# Side-chain replacements in a minibinder against a Micrococcales ATP/GTP-binding protein

The target was an ATP/GTP-binding protein from Micrococcales, or possibly one domain of it. Its site offered exposed strand edges and neighbouring loops to a 72-residue minibinder.

Target sequence: MNLRMGEIGSTPPTTATKPAAMGVIGLPMWLWVANRAENTTGPITRTAADGGLSVSATGTLDRITWTVTEADTGVARATVTCRGENAAGTPYDGRDNASPSPTCGIPADLNLYAGRFTLTATAYWTVEWQGAGQSGTINVPPQTNRVPVTIGELQVLLSH

Starting binder: MEVNLVKSIDINDDDDDDDDDSNWVKVKLENGETFYFFAPKSQKKKVRELVKQGKKLYLEMDGETVKIFAKD

Here is the predicted structure of the unmutated complex.
Amino acid sequence: MNLRMGEIGSTPPTTATKPAAMGVIGLPMWLWVANRAENTTGPITRTAADGGLSVSATGTLDRITWTVTEADTGVARATVTCRGENAAGTPYDGRDNASPSPTCGIPADLNLYAGRFTLTATAYWTVEWQGAGQSGTINVPPQTNRVPVTIGELQVLLSH
Amino acid sequence: MEVNLVKSIDINDDDDDDDDDSNWVKVKLENGETFYFFAPKSQKKKVRELVKQGKKLYLEMDGETVKIFAKD
Repeated sequence: MNLRMGEIGSTPPTTATKPAAMGVIGLPMWLWVANRAENTTGPITRTAADGGLSVSATGTLDRITWTVTEADTGVARATVTCRGENAAGTPYDGRDNASPSPTCGIPADLNLYAGRFTLTATAYWTVEWQGAGQSGTINVPPQTNRVPVTIGELQVLLSH
Repeated sequence: MEVNLVKSIDINDDDDDDDDDSNWVKVKLENGETFYFFAPKSQKKKVRELVKQGKKLYLEMDGETVKIFAKD
């Protein structure tokens, strides 16, 4: 199955791909899985059959926990968990930056400080199997990915 | 603390075609540096008003705090 945490999508975009990018304090963050595939968002099913017996296993993405930590100190500033049908989030669609994600994001009141942060996504998968009159559940170790993001305080002074 | 003369400001605000990067304020400095701010509509409006003044624009940066202003 090769289950994993997918590529991180966020607003602001990661400085790993856009080094001069800054978010702005007081805005929500959108969070999503950027490379949707059966092993990043699921579900994924594999079947093995031998001699008239078959066993099916299905991996389901249960949730992604997102943590924003200060890059220099490791102090957590925000933690959110996106679950079930919302776990993979929604790619940012270009609407006004003050609009929160419809499915997965950090609300504006949790994003209050300017700084350099590490955005960490931890995906939790469950594998359910069934066959030969039996069934069971296998928990996969949490899968983690991380990217840097920068949040700034932008002041526009009209009378200076 | 660093104050630099702004070479250009570009604001992409095409509401008819909401592309993935349409909500940036791009600030290019005379020293060659470029910044992209994922700024909301209210701040984009303020930047446009500042540009309309027709004065020289400056950017002051102190860590992650950025000021944009005009001087006579």

In the starting complex, binder strand 4 paired with the target backbone around Met22, and strand 6 paired with target Glu153 to Leu157. Binder helix 1 lay against target Leu154, Val156 and Leu158.

Nothing was assayed: all structures and effects on binding were model predictions. Each mutant was compared with the parent, the best design up to that point.

## A39R + L50M + K67D

The modelled interface deteriorated sharply with A39R + L50M + K67D. In the parent, the loop residue Ala39 hydrogen-bonded through its backbone to target Asn97, Leu50 of helix 1 met target Leu158, and Lys67 of strand 6 lay against target Gln155 and Leu157. The mutant could not be placed reliably, leaving the cause unresolved.

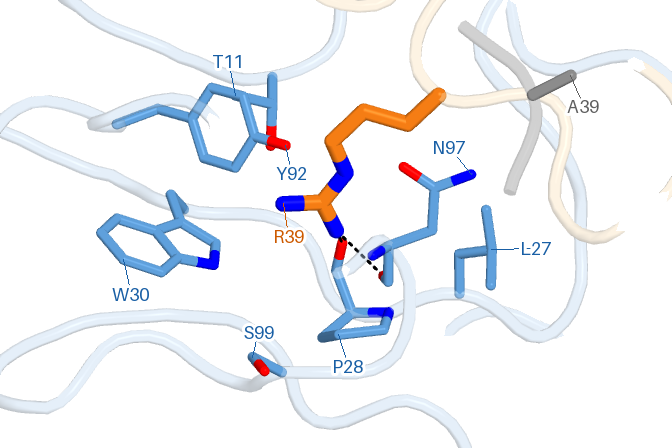
A39R near target Leu27, Tyr92 and Asn97, with the old side chain gray, the new one orange and target residues blue. Only one of the repeated predictions is pictured each time, with dashes for its possible hydrogen bonds; some don't hold up in repeat predictions, and the text doesn't count them.

## I68V + F69I

I68V + F69I was predicted to weaken binding. Val68 preserved the pairing of strand 6 but lost isoleucine's contact with target Leu154, plausibly because it was a carbon shorter. Ile69 still met target Leu157, as phenylalanine had.

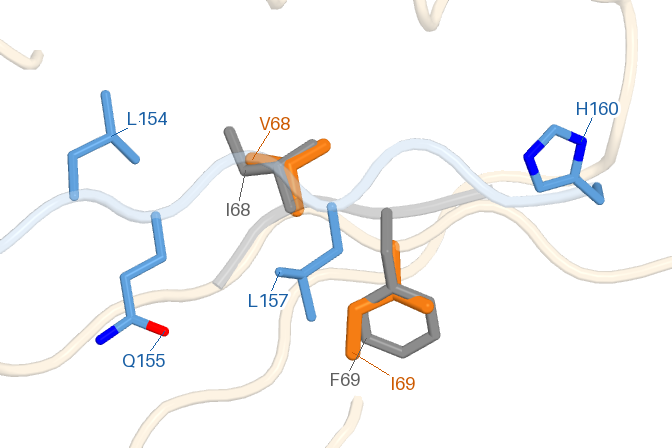
I68V + F69I beside target Leu154, Gln155, Leu157 and His160.

## F37W + K46E + F69W

F37W + K46E + F69W scored about level with the parent, which was retained. Trp37 on strand 4 kept target Met22 and Leu154 as partners, and Glu46 in helix 1 still touched target Val156 despite its reversed charge. Trp69 reached beyond target Leu157 to His160, without net benefit.

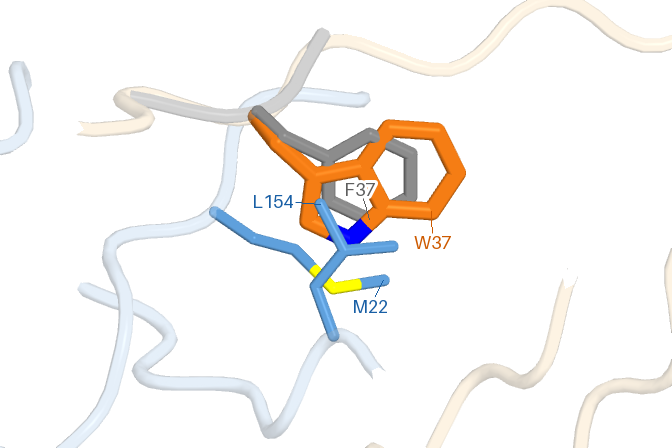
F37W with target Met22 and Leu154.

## E64R + A70I

Predicted affinity decreased with E64R + A70I. Arg64, in the loop before strand 6, kept glutamate's contacts with target Ala114, Gly115 and Glu153, while position 70 only grazed the target before and after. The contacts did not explain the loss, though repulsion from nearby target Arg116 was possible.

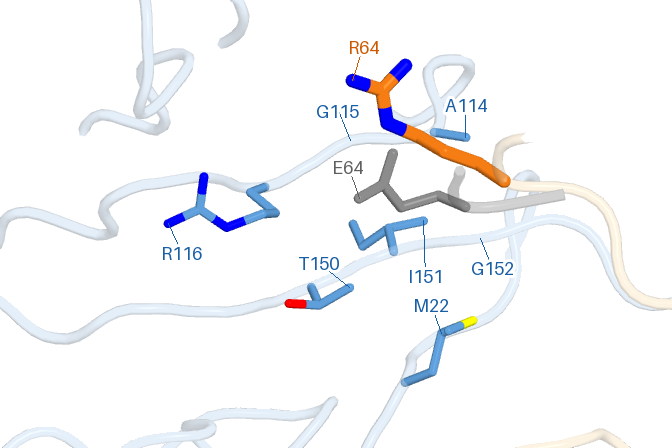
E64R near target Ala114, Gly115 and Arg116.

## D18Q + S22L

D18Q + S22L left the modelled interaction essentially unchanged and was not kept. Loop position 18 made no lasting contact in either form. Binder Ser22 had brushed target Gly94, whereas leucine rested against target Pro13 and Tyr92, to no evident advantage.

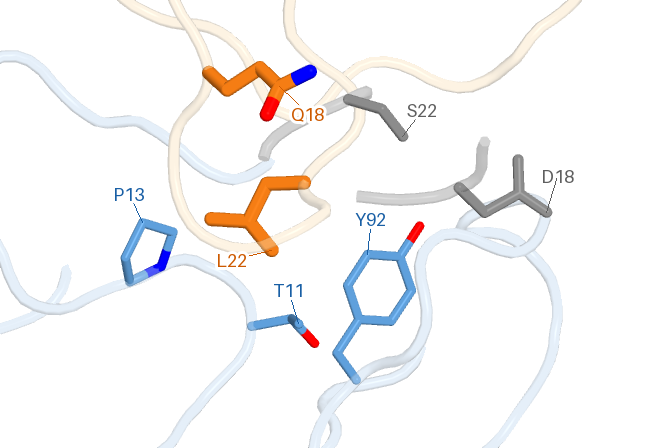
The S22L and D18Q replacements with target Thr11, Pro13 and Tyr92, the old binder superimposed on the new pose.

## A39N + L50W

A39N + L50W scored far below the parent. No dependable complex emerged to show what became of the bond from binder Ala39 to target Asn97, or the contact between binder Leu50 and target Leu158. Either larger side chain might have crowded the interface.

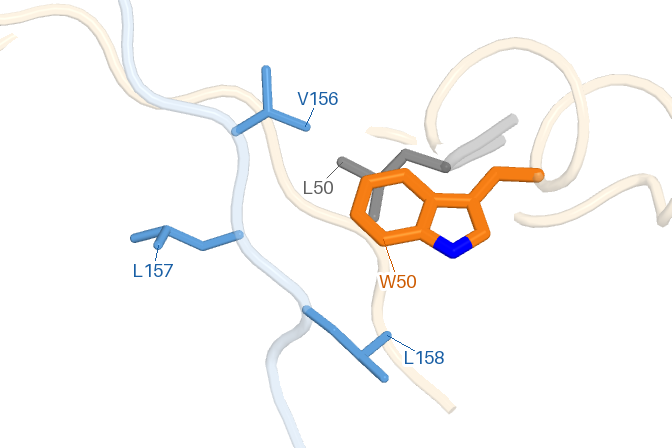
L50W beside target Val156, Leu157 and Leu158.

## F37I + T65I + I68T

With F37I + T65I + I68T, the modelled interaction got much weaker and its geometry became uncertain. Binder Phe37 and Ile68 had both touched target Leu154, while Thr65 met target Glu153. Removing a ring and introducing a hydroxyl may have undermined the nonpolar cluster around that leucine.

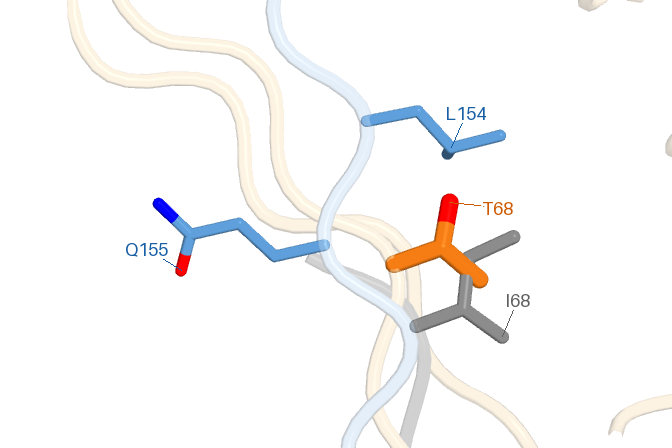
I68T near target Leu154 and Gln155, with the mutant superimposed on the parent's pose.

## F38W + T65S

The modelled interface improved with F38W + T65S, and this mutant became the parent. On strand 4, Trp38 retained phenylalanine's side-chain contacts with target Thr11, Tyr92 and Asn97 and added Pro12 and Pro13. Ser65 largely withdrew from target Glu153, and binder Asn23 lost some hydrogen bonds. Broad aromatic rings suit proline surfaces, making tryptophan the likelier contributor, although it was not tested alone.

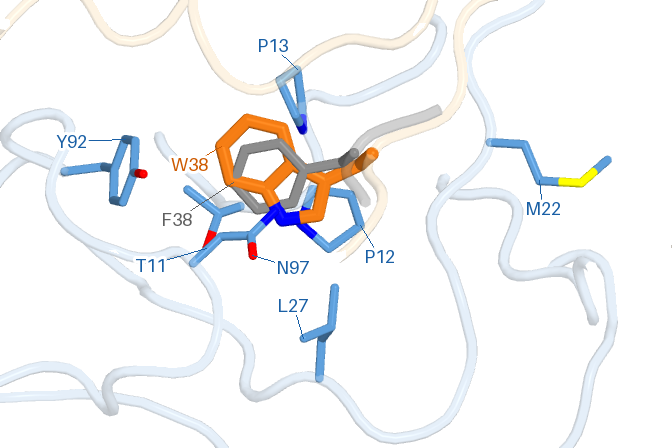
F38W among target Thr11, Pro12, Pro13, Tyr92 and Asn97.

## D21S + A39E + Q43N

Predicted affinity decreased steeply with D21S + A39E + Q43N. Ser21 lost aspartate's faint loop contact with target Lys18. Glu39 kept its backbone bond to target Asn97 and newly touched target Leu154, while Asn43 in helix 1 retained glutamine's bond to the Leu154 backbone but no longer nestled against that residue. Trading a snug contact for a charge beside leucine may have been costly.

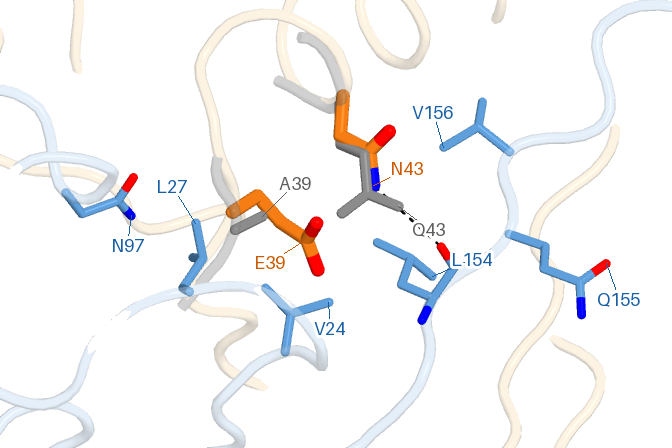
A39E + Q43N near target Val24, Asn97 and Leu154.

## Q43I + L50M + I68P

Q43I + L50M + I68P was predicted to weaken binding greatly, and no trustworthy arrangement was found. Gln43 and Leu50 had held helix 1 against target Leu154 and Leu158. Proline was the chief suspect, since it lacks the backbone NH that Ile68 could offer in pairing with target Gln155 and Leu157.

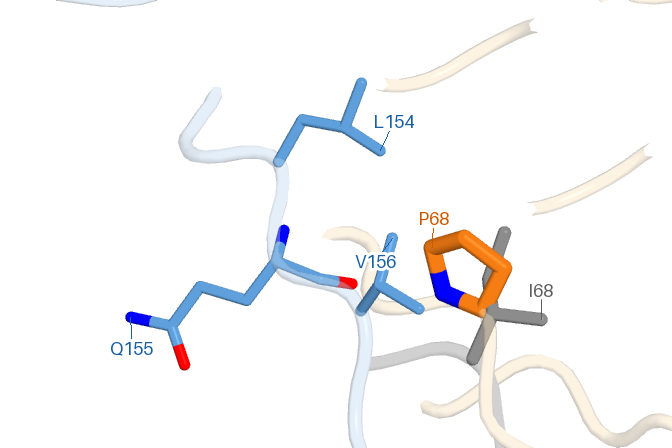
I68P beside target Leu154, Gln155 and Val156.

## F37W + E64Y

F37W + E64Y scored below the parent. Trp37 added target Val24 to its neighbours. Glu64 formed a salt bridge with target Arg116 in this parent; tyrosine exchanged it for a hydrogen bond and spread across target Ala114, Gly115, Arg116 and Thr150. Binder Val66 lost touch with target Met22, but the contacts gave no clear explanation.

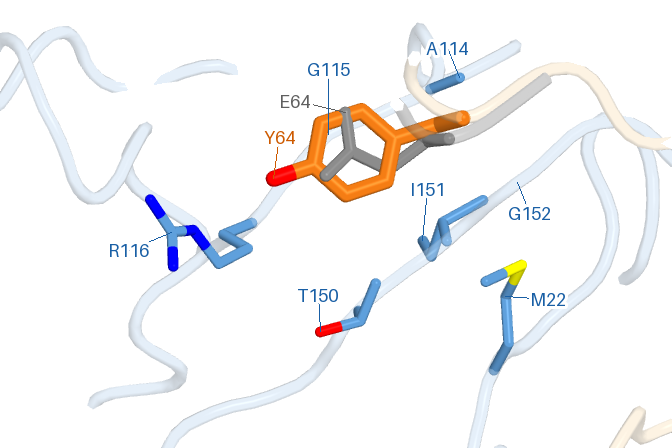
E64Y near target Ala114, Gly115, Arg116 and Thr150.

## S22G + N23F

S22G + N23F made the modelled interaction far weaker, with no reliable placement. Binder Ser22 had no persistent partner, but Asn23 had hydrogen-bonded to target Tyr92 and rested against Asn97. Phenylalanine's side chain could not supply that bond, and glycine may have loosened the loop.

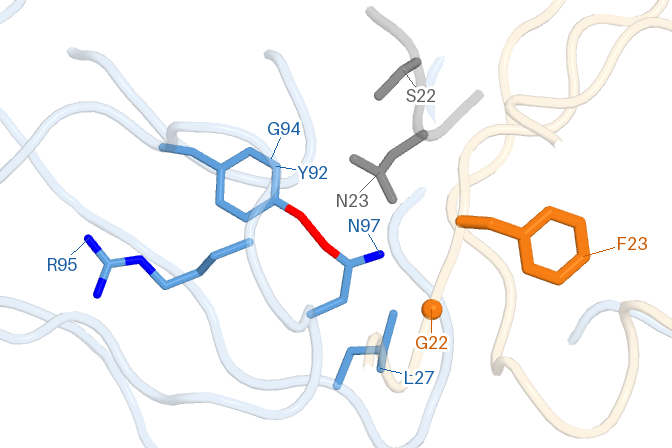
The N23F and S22G replacements near target Tyr92, Gly94, Arg95 and Asn97.

## W38T + Q43V + S65H

The modelled interface deteriorated badly with W38T + Q43V + S65H. Thr38 stayed bonded to the backbone of target Met22 but, of tryptophan's broad patch, covered only Pro12. Val43 lost glutamine's hydrogen bond and merely skimmed target Leu154. These losses apparently outweighed the new bond from His65 to target Glu153.

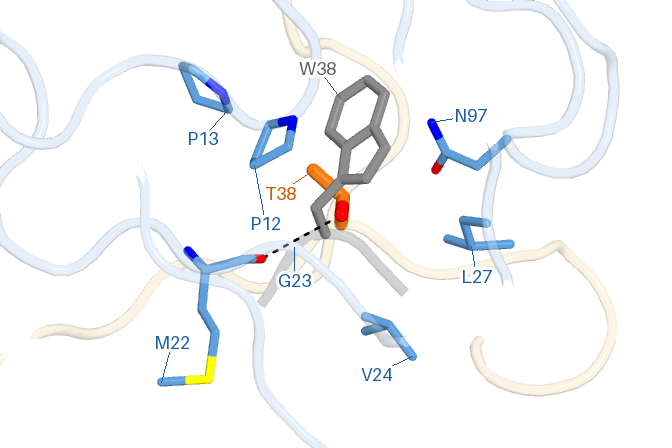
W38T beside target Pro12, Pro13, Met22 and Asn97.

## S22H + W38M + F69N

Predicted affinity hardly moved with S22H + W38M + F69N, so the parent stayed. Met38 covered most of tryptophan's patch except target Pro13, which the new His22 reached along with Tyr92, perhaps in compensation. Asn69 still met target Leu157, suggesting that a ring was dispensable there.

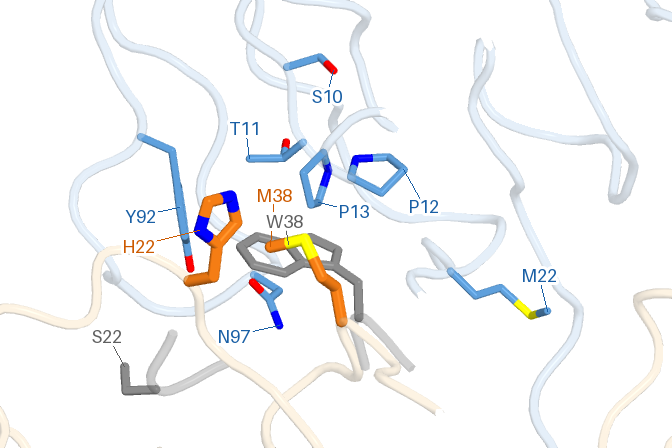
W38M + S22H among target Thr11, Pro12, Pro13 and Tyr92.

## D14N + Q43I + E64L

D14N + Q43I + E64L was predicted to strengthen binding and became the parent. Loop position 14 remained without a stable partner. Ile43 gave up glutamine's hydrogen bond but stayed against target Leu154, and binder Leu50 gained target Val156. Leu64 lost the salt bridge yet lay across target Ala114, Gly115, Arg116 and Thr150. Tyrosine had reached the same residues in a weaker mutant, so any benefit probably depended on shape or on the accompanying replacements.

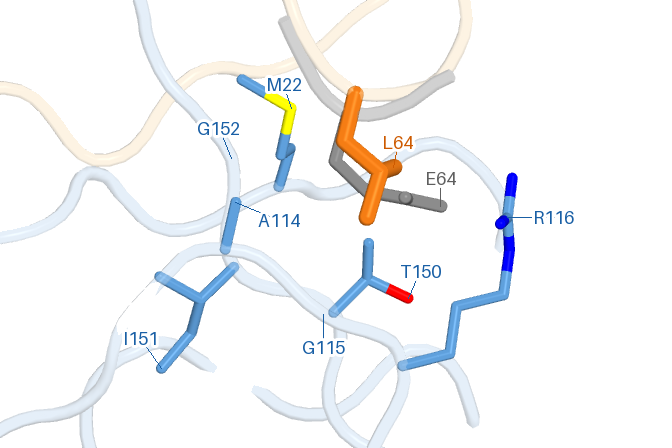
E64L with target Ala114, Gly115, Arg116 and Thr150.

## E49R + L50S + L64A

E49R + L50S + L64A scored far below the parent. In helix 1, Arg49 and Ser50 only brushed target Leu158, which both predecessors had contacted firmly, and Ser50 also retreated from target Val156. Ala64 kept its backbone pairing but, of leucine's patch, covered only target Ala114. Less buried nonpolar surface was the likely cause.

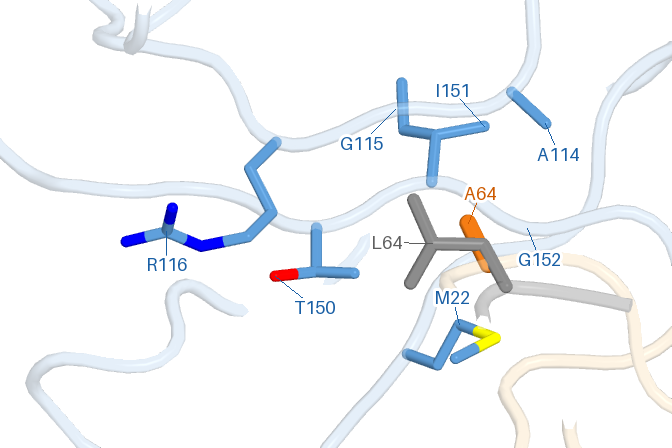
L64A near target Ala114, Gly115, Arg116 and Thr150.

## N23K + W38Y + A70Q

The modelled interaction got weaker with N23K + W38Y + A70Q. Lys23 touched target Tyr92 and Gly94 but lost asparagine's hydrogen bond. Tyr38 kept backbone pairing with target Met22 and none of tryptophan's side-chain contacts, suggesting that an aromatic ring alone was insufficient. Gln70, replacing a barely engaged alanine, gained a bond to target Ser159.

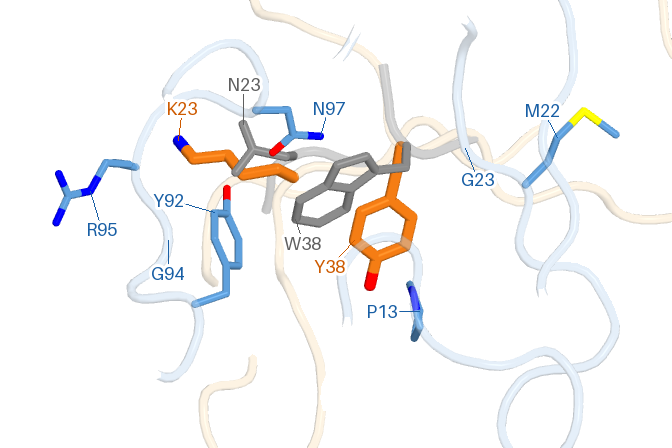
W38Y + N23K near target Pro13, Met22, Tyr92 and Asn97.

## The final design

The best design carried D14N + F38W + Q43I + E64L + T65S. It scored above the starting binder, and its interface was predicted with confidence.

Final binder: MEVNLVKSIDINDNDDDDDDDSNWVKVKLENGETFYFWAPKSIKKKVRELVKQGKKLYLEMDGLSVKIFAKD

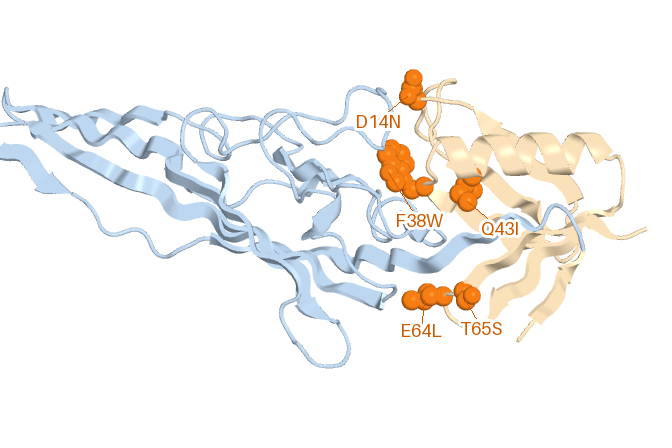
The whole final complex, with the target pale blue, the binder pale orange and side chains differing from the start as orange spheres.

## What the target wants from a binder

The predictions favor backbone pairing along two edges: binder positions 36 and 38 with target Ala20 to Val24, and positions 64, 66 and 68 with target Glu153 to Leu157. Around these, they favor nonpolar side chains: binder Phe37, Ile43, Val66 and Ile68 against target Leu154, Leu50 against target Val156 and Leu158, and Leu64 over the patch beside target Arg116. Position 38 did best with tryptophan spanning the target's prolines and Tyr92, though methionine was tolerated in one combination. Binder Asn23 supplied a hydrogen bond to that same tyrosine.

Because replacements always came in groups, the cautions are inferences. The predictions argue against enlarging Ala39, replacing Leu50 or Asn23, shortening Ile68 or putting proline there, and using threonine or tyrosine at 38 or arginine, tyrosine or alanine at 64. Binder positions 22 and 69 accepted varied side chains, but extra contacts there brought no predicted gain.